# Reviewing a minibinder against a Eubacteriales transglutaminase domain-containing protein

The binder covers a mixed surface on a transglutaminase domain-containing protein from Eubacteriales. Strands and a nearby loop present arginines, the start of a helix offers backbone groups and an aspartate, and a neighboring loop and helix carry aromatic rings and asparagines. The binder is a helical protein of 71 residues.

Target sequence: MQNVEKIRKLAEQMRSTLTKMEYDEFPDSDFLLGYPRGCCGDVSNLLAKFLRDNGIECEYVWGMMGRQSHAWLECDALIVDITADQFPEIKEQILITADKSWHKKFKRQRRSDGDFEKFNFYNKHRLTTIYKNILLRISREKRSDLE

Starting binder: MKFIFEDYEEEMEELMEEIEEIKKQHKNMTEEDIEKFTNQLLDWAANHFGGKLLSDEEFYELRDFIREELR

Co-folded model of the target and the binder:
């Protein structure tokens, strides 16, 4: 049984943190600075790790609509997608829905656990660094709230 | 040579389009330029197809392919 409210809070926290991060908090790539454009795979890998660290298992899914690739998470029966608003027909920054009709437009779907600890060295190192910086920001925000 | 290309035909077509756009915009690239764009394209591949799941050996083969195409 999924906990939609917990998933929503964690996804909102991840997206908020990613949009606040500065250029020097990303390794020698400014790819995530164009958020949400062009970073759907990285963001989904980072969110999957964040959800997993908070007790929620998801599946990483990627596919193609024509020449346009997209990646997202599926937690049981729920789509969890925090980069879908890169497409003009999607307004939700945090898209959590059981309605898979839009995502079915992406064909040849491939599925994995999305665990970046299992990636090749280049991508593992890059995403591990980004994730550490995400956690540092979240930690600072928690301390500020407790003041 | 046929390791990743057969399974990712459309993705490789997208990669080649990105390579050609870079070459159109940047004539007479230095070796430093080529390394910079190679790394950008590896990040692009990681976000647009299964480049993250390639073995280290396959990943370096992709990197070398990109380098040569940029030349």
């Amino acid at each position: 049984m999924q906990n939609v409210e917990k998933i929503r809070k964690l996804a909102e926290q991840m997206r908020s943190t990613l949009t606040k991060m500065e250029y020097d908090e990303f390794p020698d790539s400014d790819f995530l600075l164009g958020y949400p454009r062009g970073c759907c795979g990285d963001v989904s890998n980072l969110l999957a790790k964040f959800l997993r660290d908070n007790g929620i298992e998801c599946e990483y899914v990627w596919g193609m609509m024509g020449r346009q690739s997209h990646a997202w998470l599926e937690c049981d029966a729920l789509i969890v997608d925090i980069t879908a608003d890169q497409f003009p027909e999607i307004k939700e920054q945090i898209l959590i829905t059981a309605d898979k009709s839009w995502h079915k437009k992406f064909k040849r779907q491939r599925r994995s656990d999305g665990d970046f600890e299992k990636f090749n060295f280049y991508n593992k190192h890059r995403l591990t660094t980004i994730y550490k910086n995400i956690l540092l920001r979240i930690s600072r925000e928690k301390r500020s709230d407790l003041e | 040579m046929k390791f990743i290309f057969e399974d990712y035909e459309e993705e490789m077509e997208e990669l080649m389009e990105e390579i050609e756009e870079i070459k159109k915009q940047h004539k007479n690239m230095t070796e430093e330029d080529i390394e910079k764009f190679t790394n950008q394209l590896l990040d692009w591949a990681a976000n647009h197809f299964g480049g993250k799941l390639l073995s280290d050996e396959e990943f370096y083969e992709l990197r070398d392919f990109i380098r040569e195409e940029l030349r």

At the start, glutamates on binder helix 2 pair with target R67 and R108. On helix 3, binder D43 pairs with target R126, while binder N47 and the following loop's K52 both reach target G41 and D42. Binder helix 4 lies against target N120, F121 and Y122.

All structures and binding effects here come from computer modelling rather than measurement. Each candidate carries mutations to the template, the best binder so far.

## Candidate 1: D7L and L54R

Together, D7L and L54R lower predicted affinity. In the template, binder D7 and L54 hydrogen-bond through their backbones to target R110 and N120, respectively. The candidate cannot be placed reliably on the target, so the cause stays open.

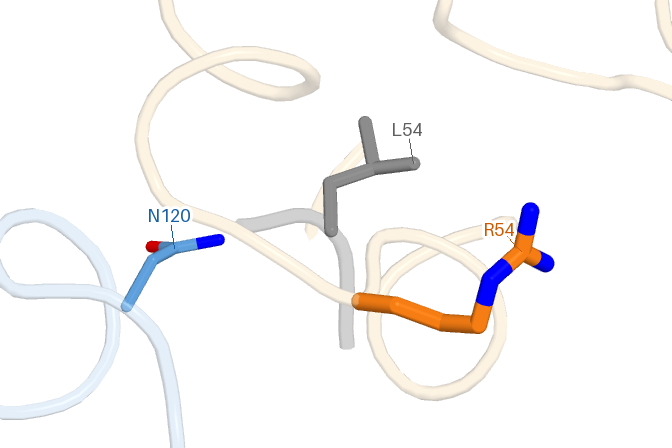
L54R overlaid on the template's pose near target N120, with the old side chain gray, the new one orange and the target blue. These views use one predicted model apiece and draw its polar contacts as dashes; the description keeps to bonds found in a majority of the models.

## Candidate 2: L42W and S55H

L42W with S55H is expected to hurt. Binder L42 on helix 3 only grazes target Y122, as binder loop residue S55 does target N120. Larger rings may crowd these edges, but there is no dependable pose to check.

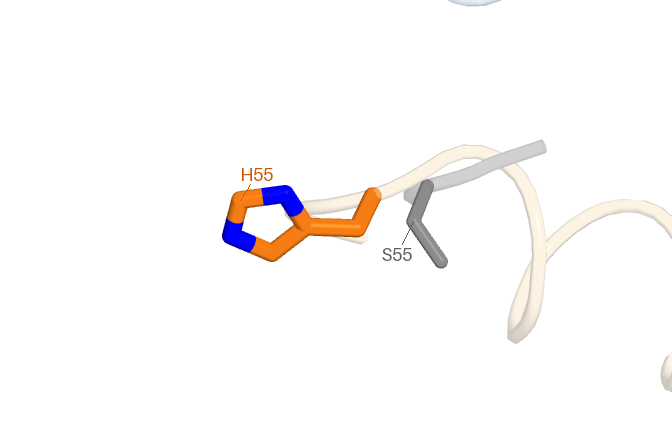
S55H overlaid on the template's pose, with no target residue near enough to draw.

## Candidate 3: F59L

Predicted affinity falls with F59L. Binder F59, on helix 4, rests against target N120 and Y122. The candidate's placement is uncertain, but leucine is also nonpolar, so the ring's size or flat shape probably matters.

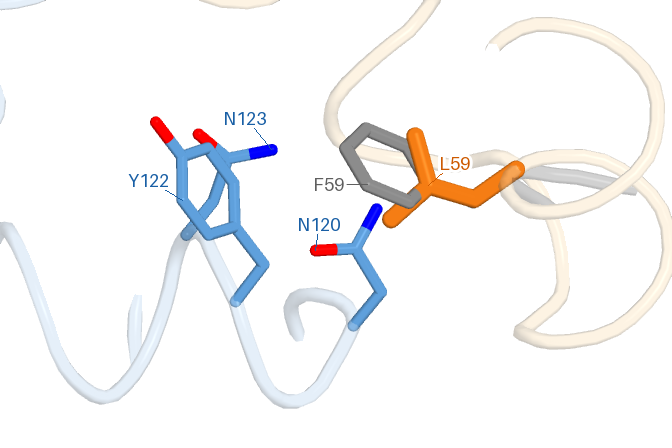
F59L beside target N120, Y122 and N123.

## Candidate 4: A46E and K52E

A46E plus K52E weakens predicted binding. Binder K52 forms a salt bridge with target D42 and hydrogen bonds to target G41 and N45, while binder A46 makes little contact. Glutamate near that aspartate could be repelled, though no trustworthy complex emerges to show it.

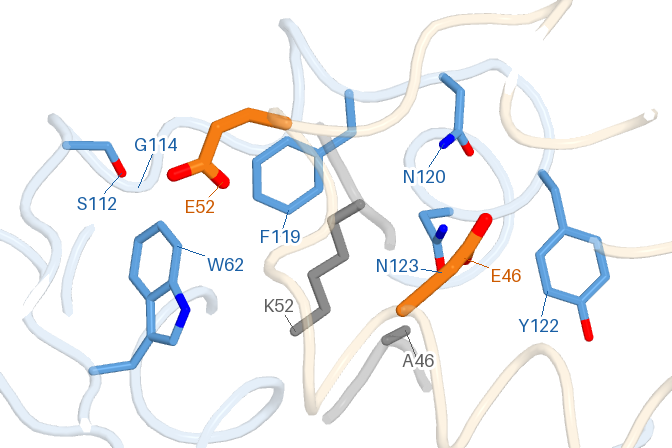
K52E and A46E overlaid on the template's pose, near target W62, F119, N120 and N123.

## Candidate 5: A46Y and N47T

With A46Y and N47T, predicted affinity is lower and the binding mode is unresolved. Binder N47 hydrogen-bonds to the backbone of target G41 and D42. The shorter, branched threonine may not reach them, or tyrosine may not fit in alanine's place.

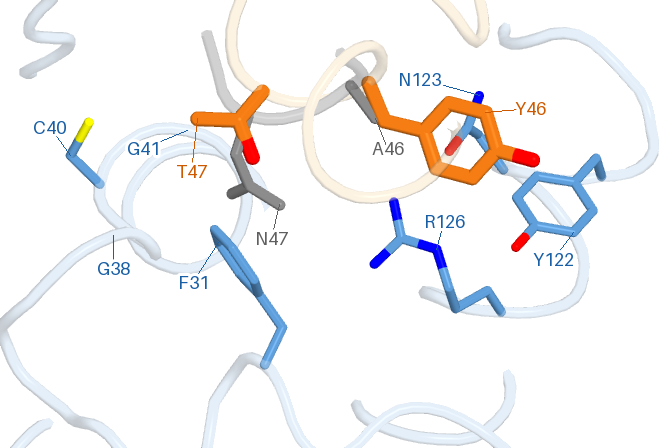
N47T and A46Y overlaid on the template's pose, near target F31, G41, N123 and R126.

## Candidate 6: Q40H

Q40H is expected to help. Binder Q40, on helix 3, has no consistent partner, whereas histidine hydrogen-bonds to target D30. A ring NH suits a carboxylate, which plausibly explains the gain. This candidate becomes the template.

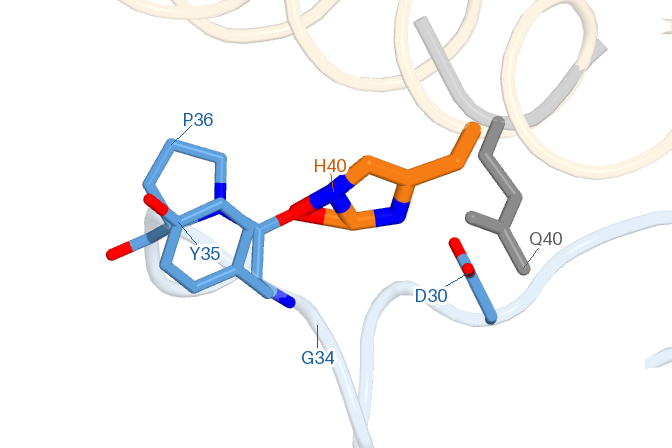
Q40H beside target D30, G34, Y35 and P36.

## Candidate 7: E11L and N39F

E11L and N39F bring much higher predicted affinity. Binder N39 hardly reaches target Y122, but phenylalanine lies against it. Binder E11 touches target W62 in this template, while leucine finds no lasting partner. Elsewhere, binder E14 gains a salt bridge to target R67, and binder H48 engages target G38 and S69. Ring against ring is an appealing explanation, though neither mutation is isolated. Both carry forward.

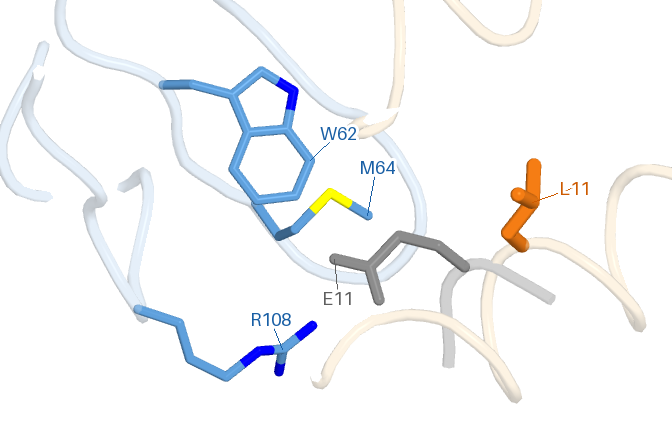
E11L beside target W62, M64 and R108.

## Candidate 8: H48M and F59S

Combining H48M and F59S is expected to hurt badly. Binder H48 hydrogen-bonds to target S69 and the backbone of target G38, a role methionine is poorly equipped for. Serine removes the ring facing target Y122. Both losses could contribute, but the candidate has no reliable pose.

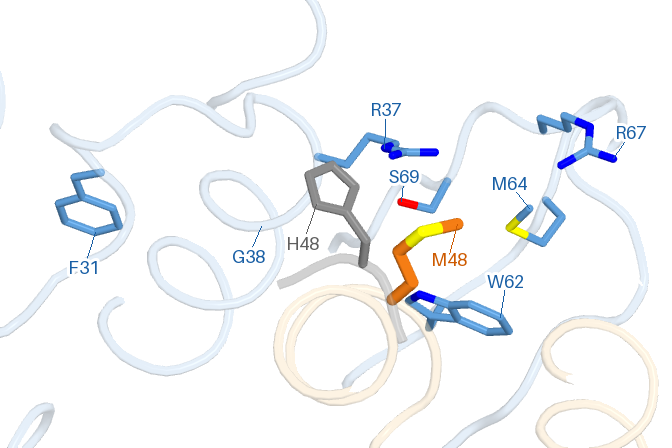
H48M among target G38, W62, M64 and S69.

## Candidate 9: D43P

D43P sharply lowers predicted affinity. Binder D43 hydrogen-bonds to target S29 and Y122 and forms a salt bridge with target R126. Proline merely rests on target F31 and R126. It may also distort helix 3, since binder H40 and W44 both lose contact with target F31.

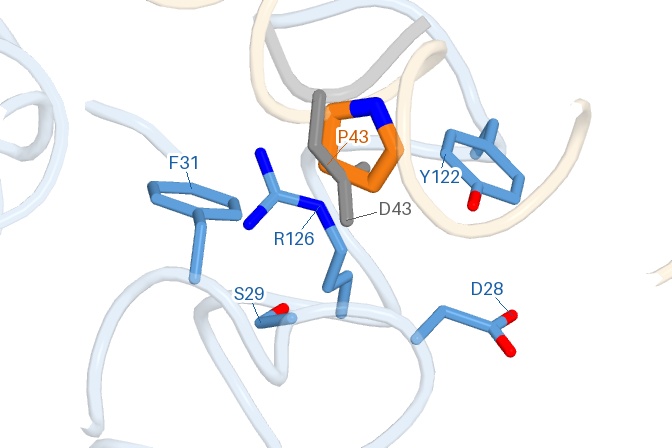
D43P among target S29, F31, Y122 and R126.

## Candidate 10: E6H

E6H leaves predicted affinity about the same. Neither side chain at this helix 1 position holds on to the target, and contact shifts elsewhere bring no net benefit. The template keeps E6.

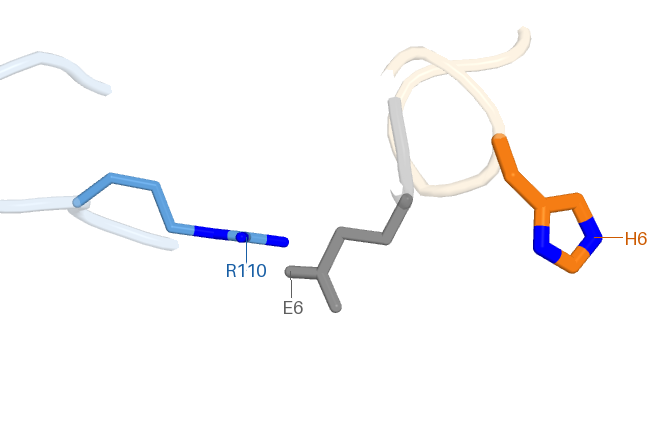
E6H near target R110.

## Candidate 11: D43L and F59Q

Modelled binding is weaker with D43L and F59Q. Leucine touches target D28, F31 and R126 but gives up aspartate's salt bridge and hydrogen bonds. Glutamine stays against target N120 and Y122 and adds a hydrogen bond to the former. The new contacts apparently cannot make up for the lost charge, the lost ring or both.

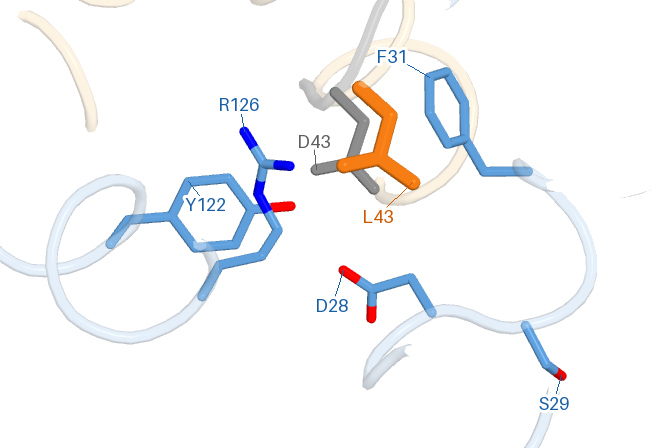
D43L among target D28, F31, Y122 and R126.

## Candidate 12: W44F and R71K

The pair W44F and R71K is expected to hurt. Either ring at binder position 44 meets target F31, and binder position 71 has no stable contact in either form. However, binder D43 loses its hydrogen bond to target Y122, and binder N47 leaves target F31. The larger tryptophan may help seat helix 3.

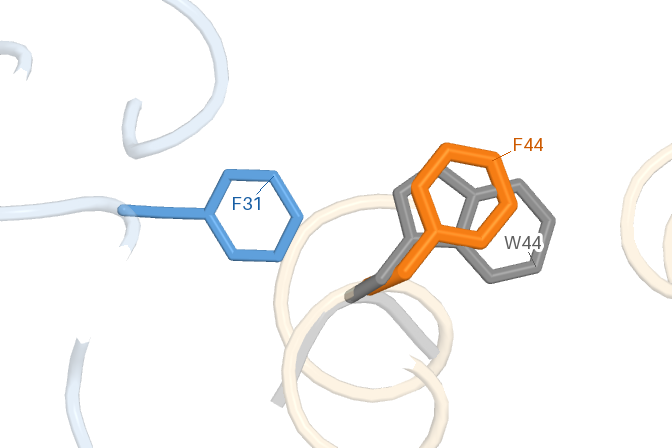
W44F beside target F31.

## Candidate 13: E10D

Predicted affinity is lower for E10D. The shorter acid on binder helix 2 keeps the salt bridge with target R108, so the contacts do not explain the decline.

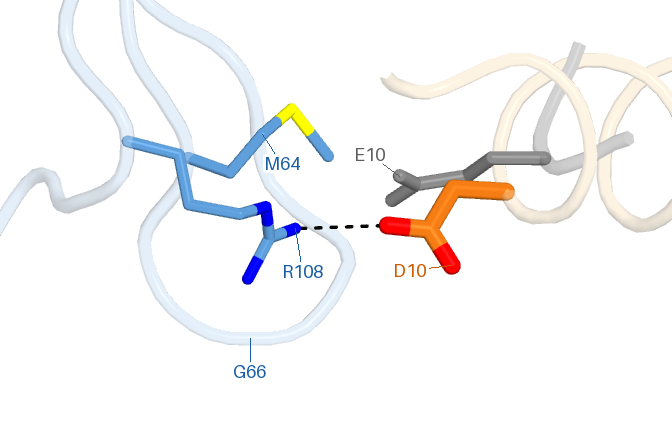
E10D near target M64, G66 and R108.

## Candidate 14: F59N

F59N reduces predicted affinity. Asparagine still touches target N120 but loses target Y122, and binder W44 and H48 shed contacts too. Taken with F59L, this suggests that the site prefers a broad ring to a smaller side chain, polar or not.

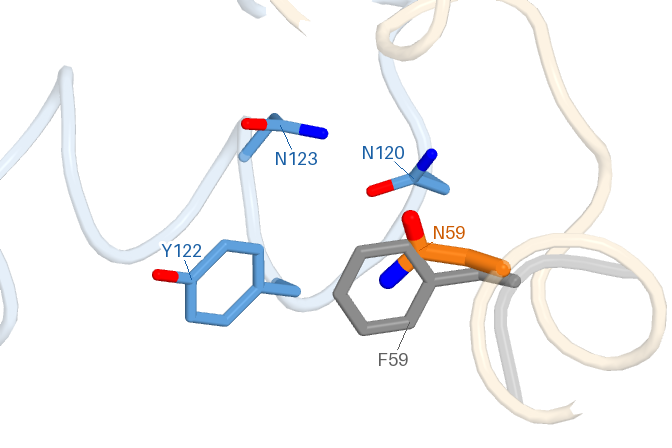
F59N beside target N120, Y122 and N123.

## Candidate 15: E14M and K52Y

E14M and K52Y together raise predicted affinity. Tyrosine replaces lysine's salt bridge to target D42 with hydrogen bonding, adds packing against target G41, Y60 and L127, and removes a positive charge near target R126. A ring tipped with a hydroxyl seems suited to this partly polar pocket, though the two effects cannot be separated. Methionine stays against target R67, whose salt bridge shifts from binder E14 to binder E13. Both mutations enter the template.

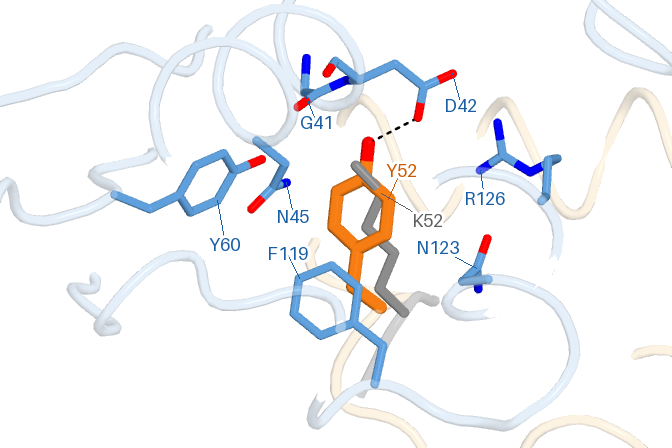
K52Y among target G41, D42, Y60, F119 and R126.

## Candidate 16: F39N and Y52S

F39N with Y52S is expected to hurt. Asparagine returns to a glancing contact with target Y122. Serine retains target F119 and N123 but no longer reaches target G41, D42, Y60 or L127. Losing either ring could account for the result.

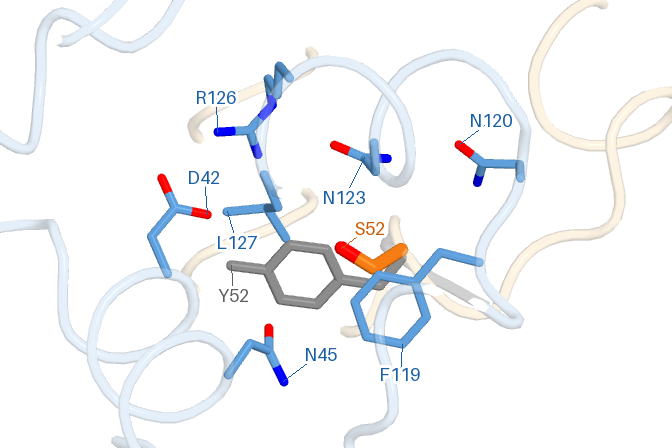
Y52S among target D42, F119, N123 and L127.

## Candidate 17: A46T and G50V

Predicted affinity drops with A46T and G50V. Threonine, like alanine, only brushes the target. Valine in the binder loop gains packing against target W62, but binder H48 loses target G38 and binder E13 loses its salt bridge. Branched side chains may disturb the turn out of helix 3.

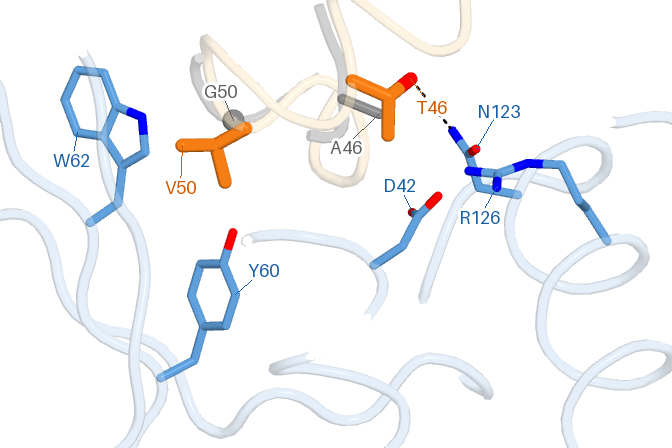
A46T and G50V near target D42, W62, N123 and R126.

## Candidate 18: Y52K and L54D

Y52K and L54D give far lower predicted affinity. The restored lysine does not recover its earlier salt bridge, and instead sits near the like-charged target R110. Binder D54 keeps a backbone bond to target N120, while binder D43 now lies close to another acid, target D30. The vacated pocket and these repulsions probably contribute, with each mutation's share unknown.

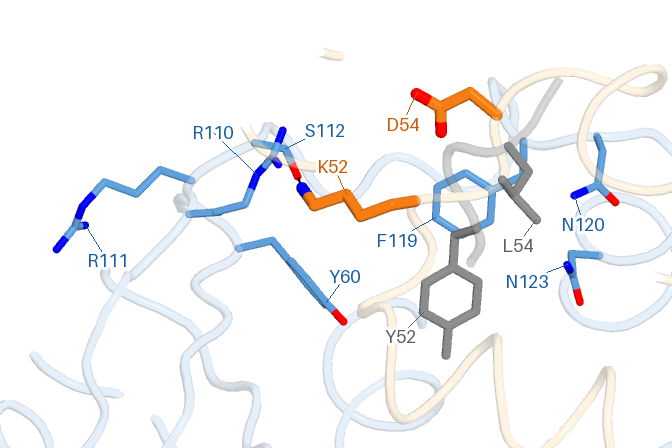
Y52K and L54D near target Y60, R110, F119 and N120.

## Candidate 19: K36M and F39Y

K36M with F39Y is expected to make little difference. Binder position 36 has no persistent contact either way, and tyrosine meets target Y122 as phenylalanine does, suggesting that either ring serves. The template is unchanged.

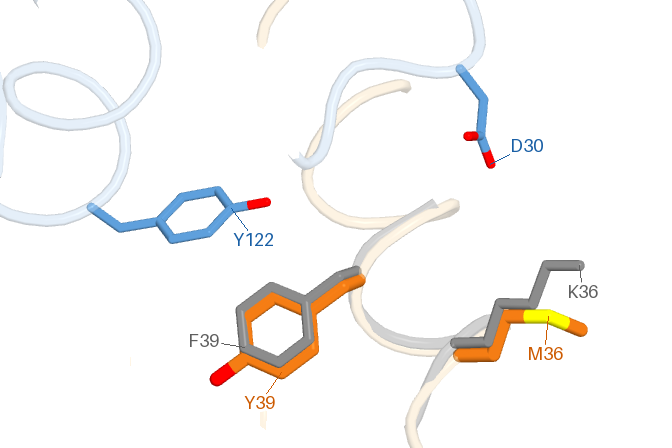
F39Y and K36M near target D30 and Y122.

## What the predictions favor

The best design is candidate 15, carrying E11L, E14M, N39F, Q40H and K52Y. Its predicted affinity is far higher than the starting binder's, and its interface is modelled with confidence.

Final binder: MKFIFEDYEELMEMLMEEIEEIKKQHKNMTEEDIEKFTFHLLDWAANHFGGYLLSDEEFYELRDFIREELR

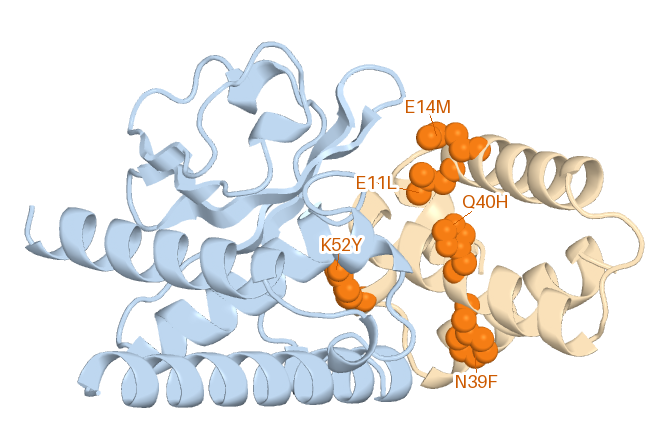
The final complex, with the target pale blue, the binder pale orange and the mutated side chains as orange spheres.

The predictions favor aromatic rings around a polar center. Binder positions 39 and 59 place rings against target Y122, with single mutations supporting phenylalanine at 59. Binder Y52 combines packing with hydrogen bonds to target G41 and D42. Binder W44 and H40 cover target F31, although the histidine first appears bonded to target D30.

The polar contacts favor aspartate at binder position 43 for target R126, asparagine at 47 for target G41 and D42, and histidine at 48 for target G38 and S69. Much of this evidence comes from paired mutations. Acids on helix 2 complement the target's arginines, with glutamate preferred to aspartate at binder position 10.

On the binder, the predictions argue against proline at 43, smaller side chains at 59, giving up tyrosine at 52, and added bulk around A46 and G50, even where it creates a new contact.